Researcher: A phenylalanine near the N terminus marks a largely helical site, rich in charged residues, on the nicotinamide-nucleotide amidohydrolase PncC from Alphaproteobacteria. The binder is a nanobody, and numbering runs sequentially along each chain.

Target: MLPDTFLARMPDALMRLRTAGRRIVTAESCTGGLLAASLTHAAGSSDVVAGGFVTYSNSMKHHTLGVSLNLLERHGAVSREVAAAMAQGALAHAPDANMAVSITGIAGPGGAVPDKPVGLVWFGTACGGQVDTVSHVFAGTRTEIRAQAVRIALSLLLDHADRLNAG

Starting nanobody: AVQLQASGGGFVQPGGSLRLSCAASGFSVELTTMGWFRQAPGKEREFVSSILALTDITNYADSVKGRFTISRDNSKNTVYLQMNSLRAEDTATYYCAKAVRTSSGMRAVYWGQGTQVTVSS

The predicted pose of the binder on its target:
Amino acid sequence: MLPDTFLARMPDALMRLRTAGRRIVTAESCTGGLLAASLTHAAGSSDVVAGGFVTYSNSMKHHTLGVSLNLLERHGAVSREVAAAMAQGALAHAPDANMAVSITGIAGPGGAVPDKPVGLVWFGTACGGQVDTVSHVFAGTRTEIRAQAVRIALSLLLDHADRLNAG
Amino acid sequence: AVQLQASGGGFVQPGGSLRLSCAASGFSVELTTMGWFRQAPGKEREFVSSILALTDITNYADSVKGRFTISRDNSKNTVYLQMNSLRAEDTATYYCAKAVRTSSGMRAVYWGQGTQVTVSS
Repeated sequence: MLPDTFLARMPDALMRLRTAGRRIVTAESCTGGLLAASLTHAAGSSDVVAGGFVTYSNSMKHHTLGVSLNLLERHGAVSREVAAAMAQGALAHAPDANMAVSITGIAGPGGAVPDKPVGLVWFGTACGGQVDTVSHVFAGTRTEIRAQAVRIALSLLLDHADRLNAG
Repeated sequence: AVQLQASGGGFVQPGGSLRLSCAASGFSVELTTMGWFRQAPGKEREFVSSILALTDITNYADSVKGRFTISRDNSKNTVYLQMNSLRAEDTATYYCAKAVRTSSGMRAVYWGQGTQVTVSS
């Protein structure tokens, strides 16, 4: 569970997203729904949050979000390509959303593979036909890595809102 | 209204230190990716440092890594830049900014008046 001090910021974060006209859909893997829970923590979140997907297995990513089996085989679930496909898929399956954010990563304590350490998390955003990706390698326990991933996903949504206000 | 007030600049000898402050009003620095940029006379404005919204994750230009530290005090709605081991090439006007991540790096989307830093013997 995210700290009370973080959750106390959610009304203000939602107001920022609402002002930017955002209707959010999430696609989570390693965070297991923590991002959606954080976003829906505050009353009135239904104006901003359309819903979310928790696609923990590769089969769920493929069947629910349309992530191609070839992408999963070639790049693995924790990859730039799969994070992008998850965000695109979430947006495609949420007709009342206009922005998606995806999270796929290795929360640990196990699960590292060559070139993909514990703490590696890929993020995707999809909005208006544009798809962006970013990754971070987080330190800490499984709980800490998952919490940091939720914070980054929210940071990406807020950054995107600031792009619109600037332009 | 959104406002950013940078302060703390001045004259300092090479090897010295300064701490810049950026008081924000009209928005939360905690919920905003914040950055420092600088512009030397006759040069383009360049990225110095950033701190990502809702996180403690920071980034630095290569030219300042290990010497400068960005930080944020959410209770004062203020961002700081601690500048140590200052060099002549750090002489510039320093700007605090709202920033966003893009595919090509950090971009400032709003900034206020800068504060002058002059490093000279």

How do they meet?

Modeller: Every structure and binding outcome here is computed, and none is measured. The binder's CDR1 loop meets target Arg9, Asp12, Arg16 and Asp159. CDR2 sets Leu54 against target Phe6, while CDR3 lies along target Leu156, Asp159, Asp162 and Arg163. Each variant is made from, and compared with, the best design so far, the incumbent.

Researcher: Is A99K an improvement over the starting design?

Modeller: No, it's a predicted step backward. Alanine and lysine both only graze target Asp159. Nearby, binder Arg101 gains contacts with target Asp159 and His160, while binder Val100 comes away from target Asp159 and Arg163, possibly a poor trade.

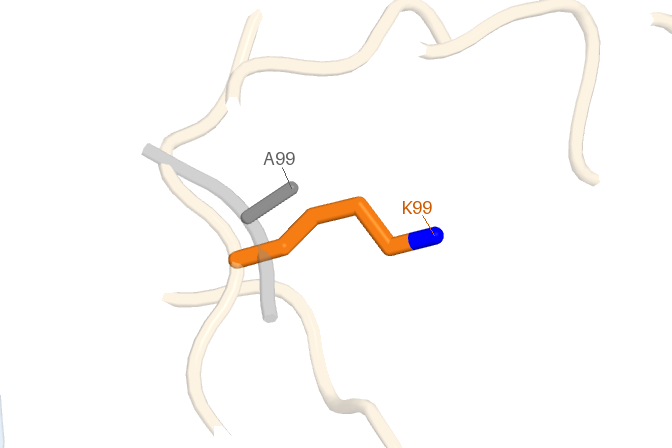
A99K, with the old side chain gray and the new orange; target residues, otherwise blue, are too distant to be drawn. In every panel, a dashed line is a polar contact in that particular model; some don't hold up in repeat predictions, and the text doesn't count them.

Researcher: Is R101L harmful or helpful?

Modeller: Neither, by prediction. Leucine keeps arginine's contact with target Leu156 and its backbone hydrogen bond to Arg163. It also reaches target Val134 and bonds through its backbone to Asp159, without evident benefit.

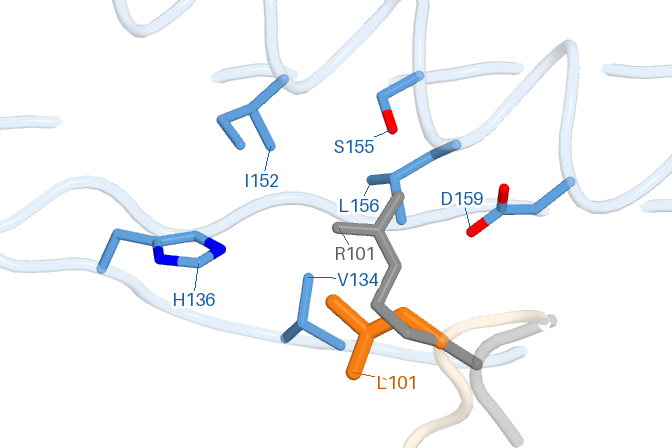
R101L beside target Val134, Leu156 and Asp159.

Researcher: Does L31G/I57L/K98Y reduce the binder's hold?

Modeller: Yes, the predicted hold is greatly reduced, and no reliable pose emerges. In the incumbent, Leu31 rests on target Asp12 and Leu158, Ile57 on target His136 and Ile152, and Lys98 forms a salt bridge with target Asp162. Losing packing or charge could matter, but no replacement can be singled out.

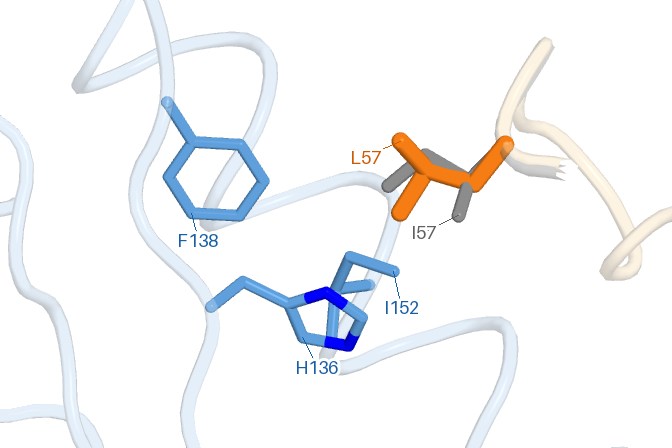
I57L laid onto the earlier pose, with target His136, Phe138 and Ile152.

Researcher: Would L54V bind less well than the incumbent?

Modeller: No, it is expected to bind better, and becomes the incumbent. Valine keeps target Phe6 and Leu154 and the backbone hydrogen bond to Arg151, while trading packing against target Arg9 and Leu158 for Arg151 and Ser155. A compact, branched side chain may sit more snugly against that helix.

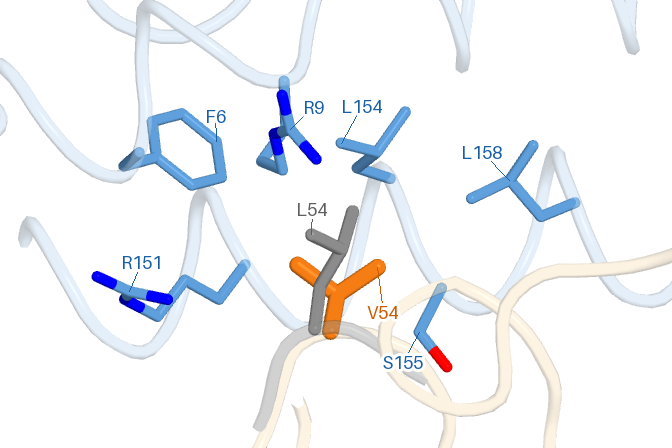
L54V among target Phe6, Arg9, Arg151, Leu154, Ser155 and Leu158.

Researcher: Does V54Y improve on that?

Modeller: No, it's a modelled setback, so valine stays. Tyrosine reaches further, hydrogen bonding to the target backbone at Phe6 and Met10, but gives up the contacts with target Arg151 and Ser155. The patch seems to prefer an aliphatic group to a bulky ring with a polar tip.

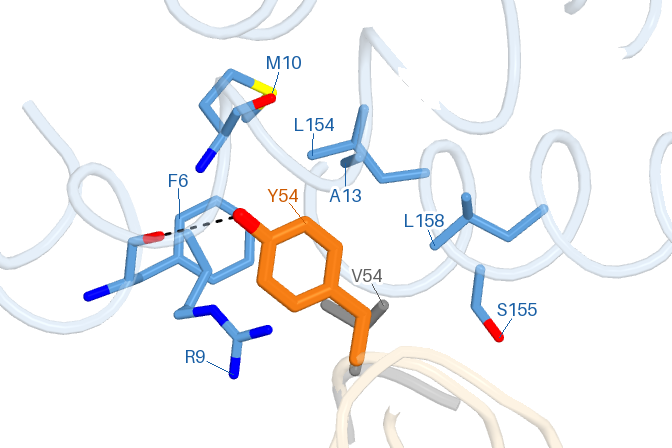
V54Y with target Phe6, Arg9, Met10, Ala13 and Leu154.

Researcher: Does T32S/V100R/R101A help or harm?

Modeller: It harms predicted binding badly, leaving no trustworthy pose. Binder Thr32 is peripheral in the incumbent, whereas Val100 lies against target Asp162 and Arg163, and the backbone of binder Arg101 bonds to the latter. Arginine might crowd valine's space, though the three effects aren't separated.

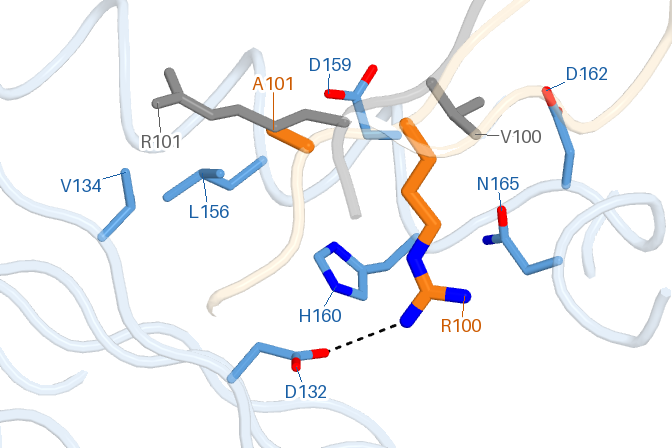
V100R/R101A near target Val134, Leu156, Asp159 and Asp162.

Researcher: Does T33S loosen the hold?

Modeller: No, the computed hold is unaffected. Serine keeps a hydroxyl and the hydrogen bond to target Asp159, suggesting that threonine's methyl is dispensable. The incumbent stays.

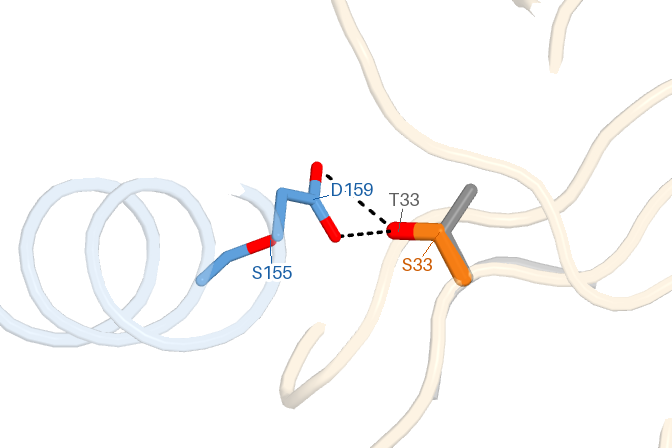
T33S beside target Ser155 and Asp159.

Researcher: Would T102H bind less well?

Modeller: Yes, less well, in the prediction. Both threonine and histidine merely brush target Arg163, so the contacts don't explain the loss.

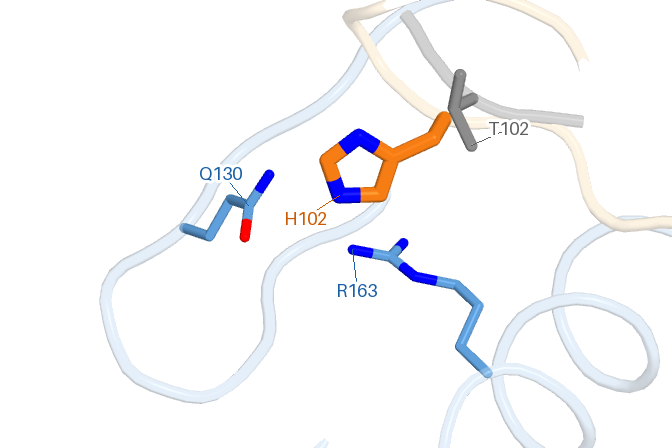
T102H with target Gln130 and Arg163.

Researcher: Is T32S alone an improvement?

Modeller: Yes, a predicted improvement, and it joins L54V in the incumbent. Threonine skims target Arg16 and Asp162, serine only Arg16. The benefit may be indirect: binder Lys98 regains its salt bridge with target Asp162, despite nearing the positive Arg16, and binder Thr102 settles against target Arg163.

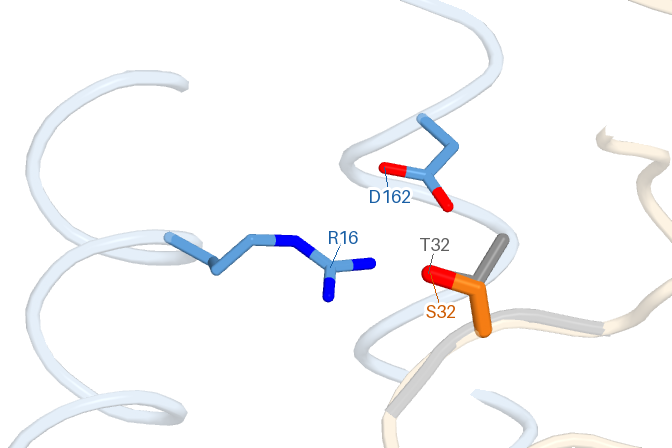
T32S near target Arg16 and Asp162.

Researcher: Is T33S/I57H/K98Y harmful or helpful?

Modeller: Very harmful, the prediction suggests, with no dependable pose. T33S alone is tolerated earlier, so suspicion falls on the others. Histidine is more polar than the isoleucine lying against target His136, Phe138 and Ile152, and tyrosine cannot supply lysine's salt bridge to target Asp162.

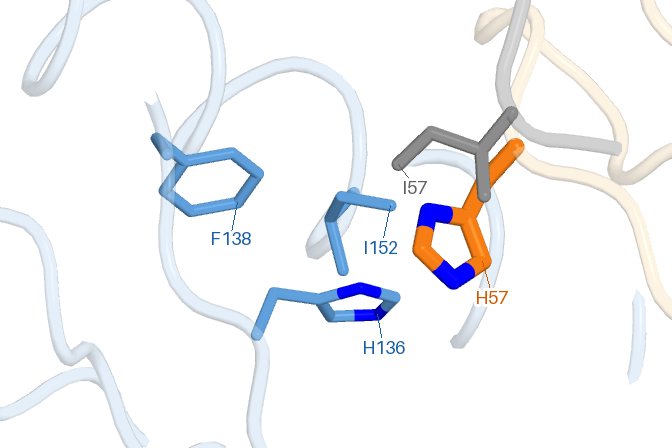
I57H with target His136, Phe138 and Ile152.

Researcher: Does I57R/A99R/S103F weaken the hold?

Modeller: No, the modelled hold is about the same, though the pose shifts. Binder Arg57 swaps isoleucine's packing for a hydrogen bond to the backbone of target Val137, and binder position 99 stays marginal. Phenylalanine, where serine hardly makes contact, lies against target Cys127, Gln130, Val131, Asp132 and His160. CDR1 finds new contacts but loses its hydrogen bonds to target Arg16 and Asp159. Gains and losses may cancel, and the incumbent stays.

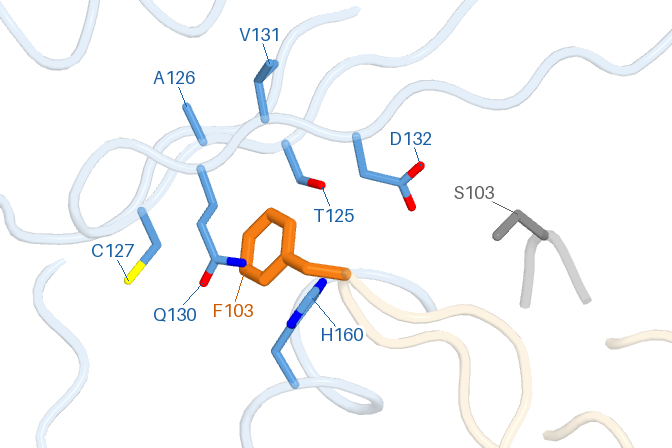
S103F, with the old binder laid onto the new pose, near target Cys127, Gln130, Val131, Asp132 and His160.

Researcher: Would I57S/A99N/V109I bind less well than the incumbent?

Modeller: Yes, far less well by prediction, and it cannot be placed with confidence. Serine is probably too small to replace isoleucine against target His136, Phe138 and Ile152. However, binder Ala99, near target Asp159, and binder Val109, against target Ala166, change too.

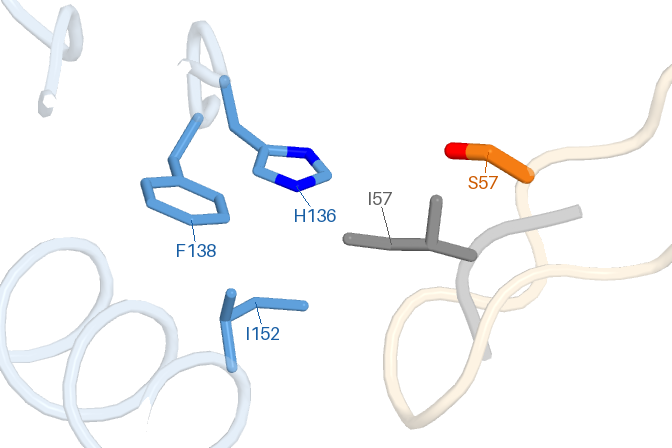
I57S beside target His136, Phe138 and Ile152.

Researcher: Is I57V/R101Q/T102S an improvement?

Modeller: No, predicted binding falls back. Valine scarcely reaches target His136 and Ile152. Glutamine exchanges arginine's contacts with target Val134 and His136 for Leu156 and a hydrogen bond to Ser155, and serine loses threonine's packing against target Arg163. Shortening all three side chains may leave the interface looser.

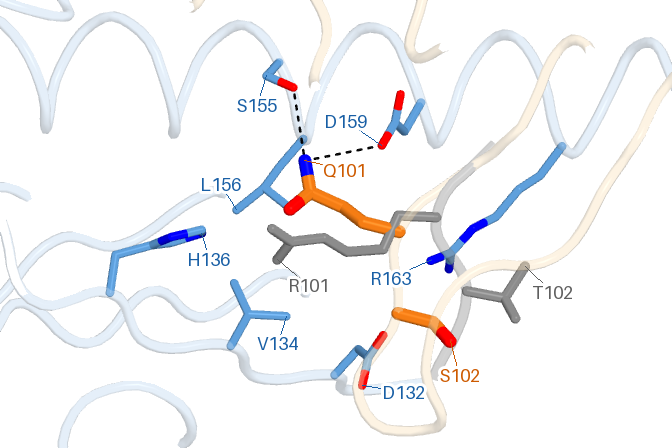
R101Q/T102S with target Val134, His136, Ser155, Leu156 and Arg163.

Researcher: With binder Ser32 in place, does T33S help or harm?

Modeller: Neither, as modelled. The hydrogen bond to target Asp159 again survives. Binder Thr102 slips off target Arg163 at no evident cost, and the incumbent keeps Thr33.

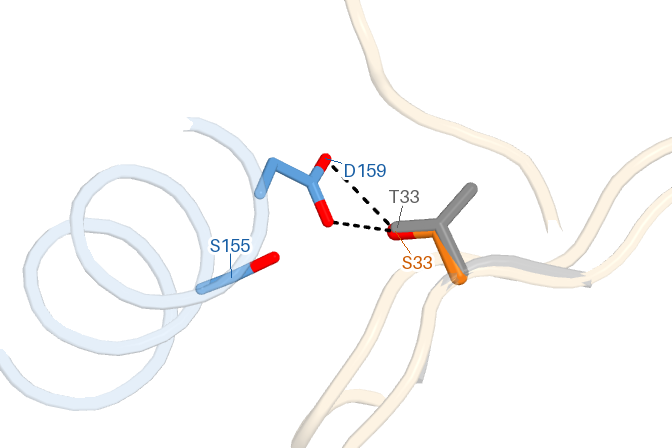
T33S near target Ser155 and Asp159.

Researcher: Does T33Y reduce the hold?

Modeller: Yes, the predicted hold drops sharply, with no credible pose. Tyrosine has a hydroxyl too, but at the far end of a large ring. It probably cannot fit where threonine or serine bonds to target Asp159.

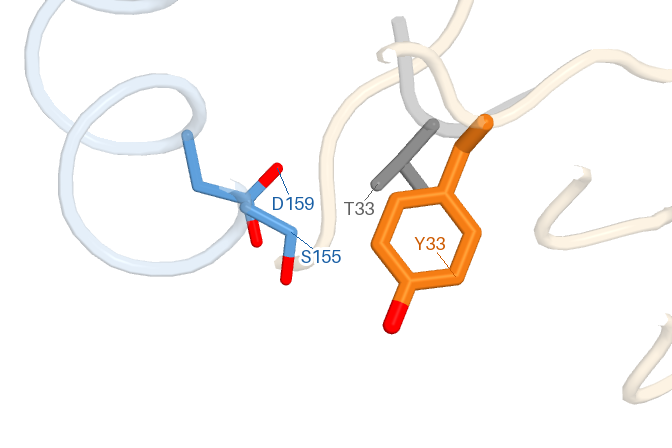
T33Y with target Ser155 and Asp159.

Researcher: Would L31D/T33L/V100K bind less well?

Modeller: Yes, it is expected to bind much less well, and its pose is unresolved. Aspartate puts negative charge where leucine meets target Asp12, T33L removes the hydroxyl facing target Asp159, and lysine replaces valine's compact packing against target Asp159, Asp162 and Arg163. Any of these could contribute.

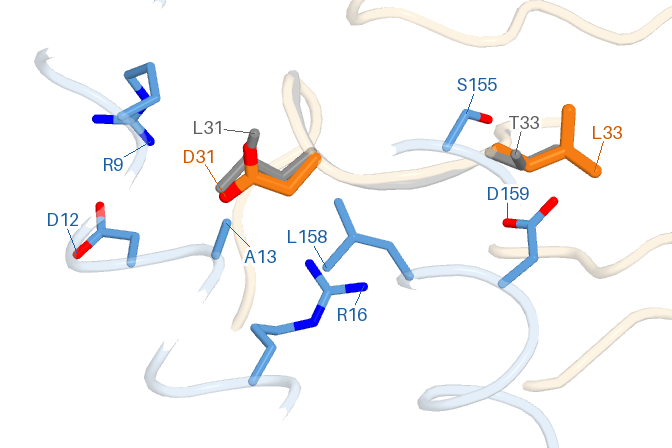
L31D/T33L laid onto the earlier pose, with target Asp12, Arg16, Ser155 and Asp159.

Researcher: Does L52E improve on the incumbent?

Modeller: No, it's a large predicted step backward. Leucine only lightly contacts target His136, Ile152 and Ser155, and glamutate only His136. Yet the pose shifts, pulling binder Leu31 off target Asp12 and Arg16. A carboxylate may be costly to shield from water here, even at a position with little direct contact.

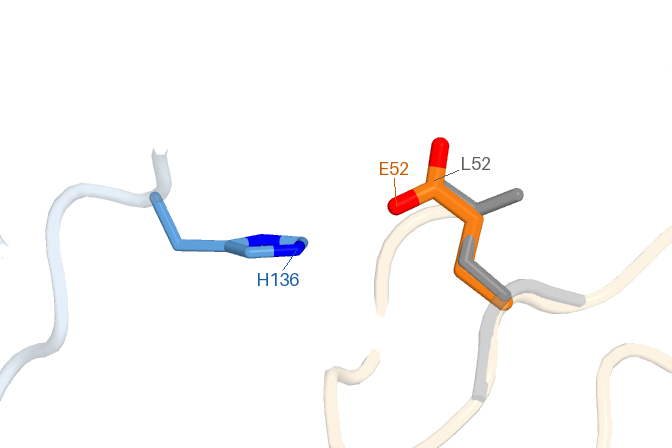
L52E beside target His136, with the old binder laid onto the new pose.

Researcher: Is V54L/R101E/M106I harmful or helpful?

Modeller: Helpful, according to the prediction, and all three are carried forward. Like arginine, binder Glu101 contacts target Val134 and hydrogen bonds to His136 and Asp159. It adds packing against target Leu156, and a backbone bond to target His160 replaces the one to Arg163. Binder Ser103 gains hydrogen bonds to target Asp132.

Binder Leu54 recovers target Arg9 and Leu158 but loses Arg151, and neither side chain at binder position 106 makes lasting contact. Binder Thr55, Ile57 and Val100 each shed some packing. CDR3 may be better seated against the target's strand, but no replacement can take the credit alone.

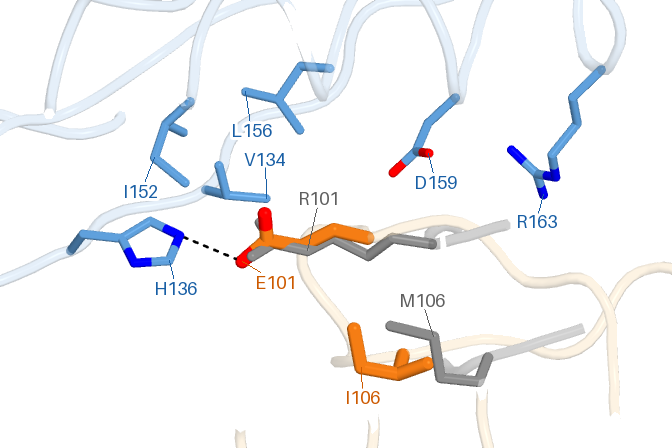
R101E/M106I with target Val134, His136, Leu156, Asp159 and Arg163.

Researcher: Which design is best overall?

Modeller: That variant, whose predicted binding is far better than the start's, with a confidently modelled interface. Since binder position 54 is leucine again, the net change is T32S/R101E/M106I.

Final nanobody: AVQLQASGGGFVQPGGSLRLSCAASGFSVELSTMGWFRQAPGKEREFVSSILALTDITNYADSVKGRFTISRDNSKNTVYLQMNSLRAEDTATYYCAKAVETSSGIRAVYWGQGTQVTVSS

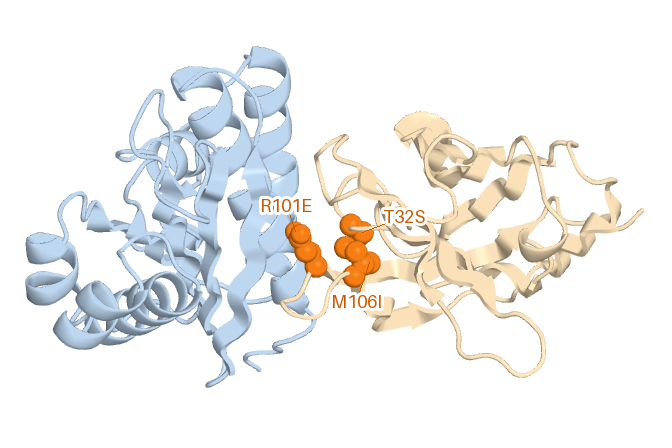
The final complex, with the target pale blue, the binder pale orange and side chains that differ from the start as orange spheres.

Researcher: What does this target want from a binder?

Modeller: The predictions favor aliphatic packing alongside well-placed polar groups. In CDR2, that means valine or leucine at 54 against target Phe6 and Leu154, with valine ahead when changed alone, and isoleucine at 57 against target Ile152. In CDR1, they favor serine at 32 and a small hydroxyl side chain at 33 for target Asp159, while retaining binder Glu30 for target Arg9 and binder Leu31 against target Asp12 and Arg16.

The favored CDR3 pairs Lys98 with target Asp162 and rests Val100 against target Asp159 and Arg163. Its position 101 accepts varied side chains that reach target Val134 or Leu156, and in the best design Glu101 and Ser103 hydrogen bond to the target's strand.

On the binder, the predictions argue against tyrosine at 33 or 54, glutamate at 52, lysine at 99 and histidine at 102. Replacing Leu31, Ile57, Lys98 or Val100 also looks risky, though that evidence comes only from combined replacements.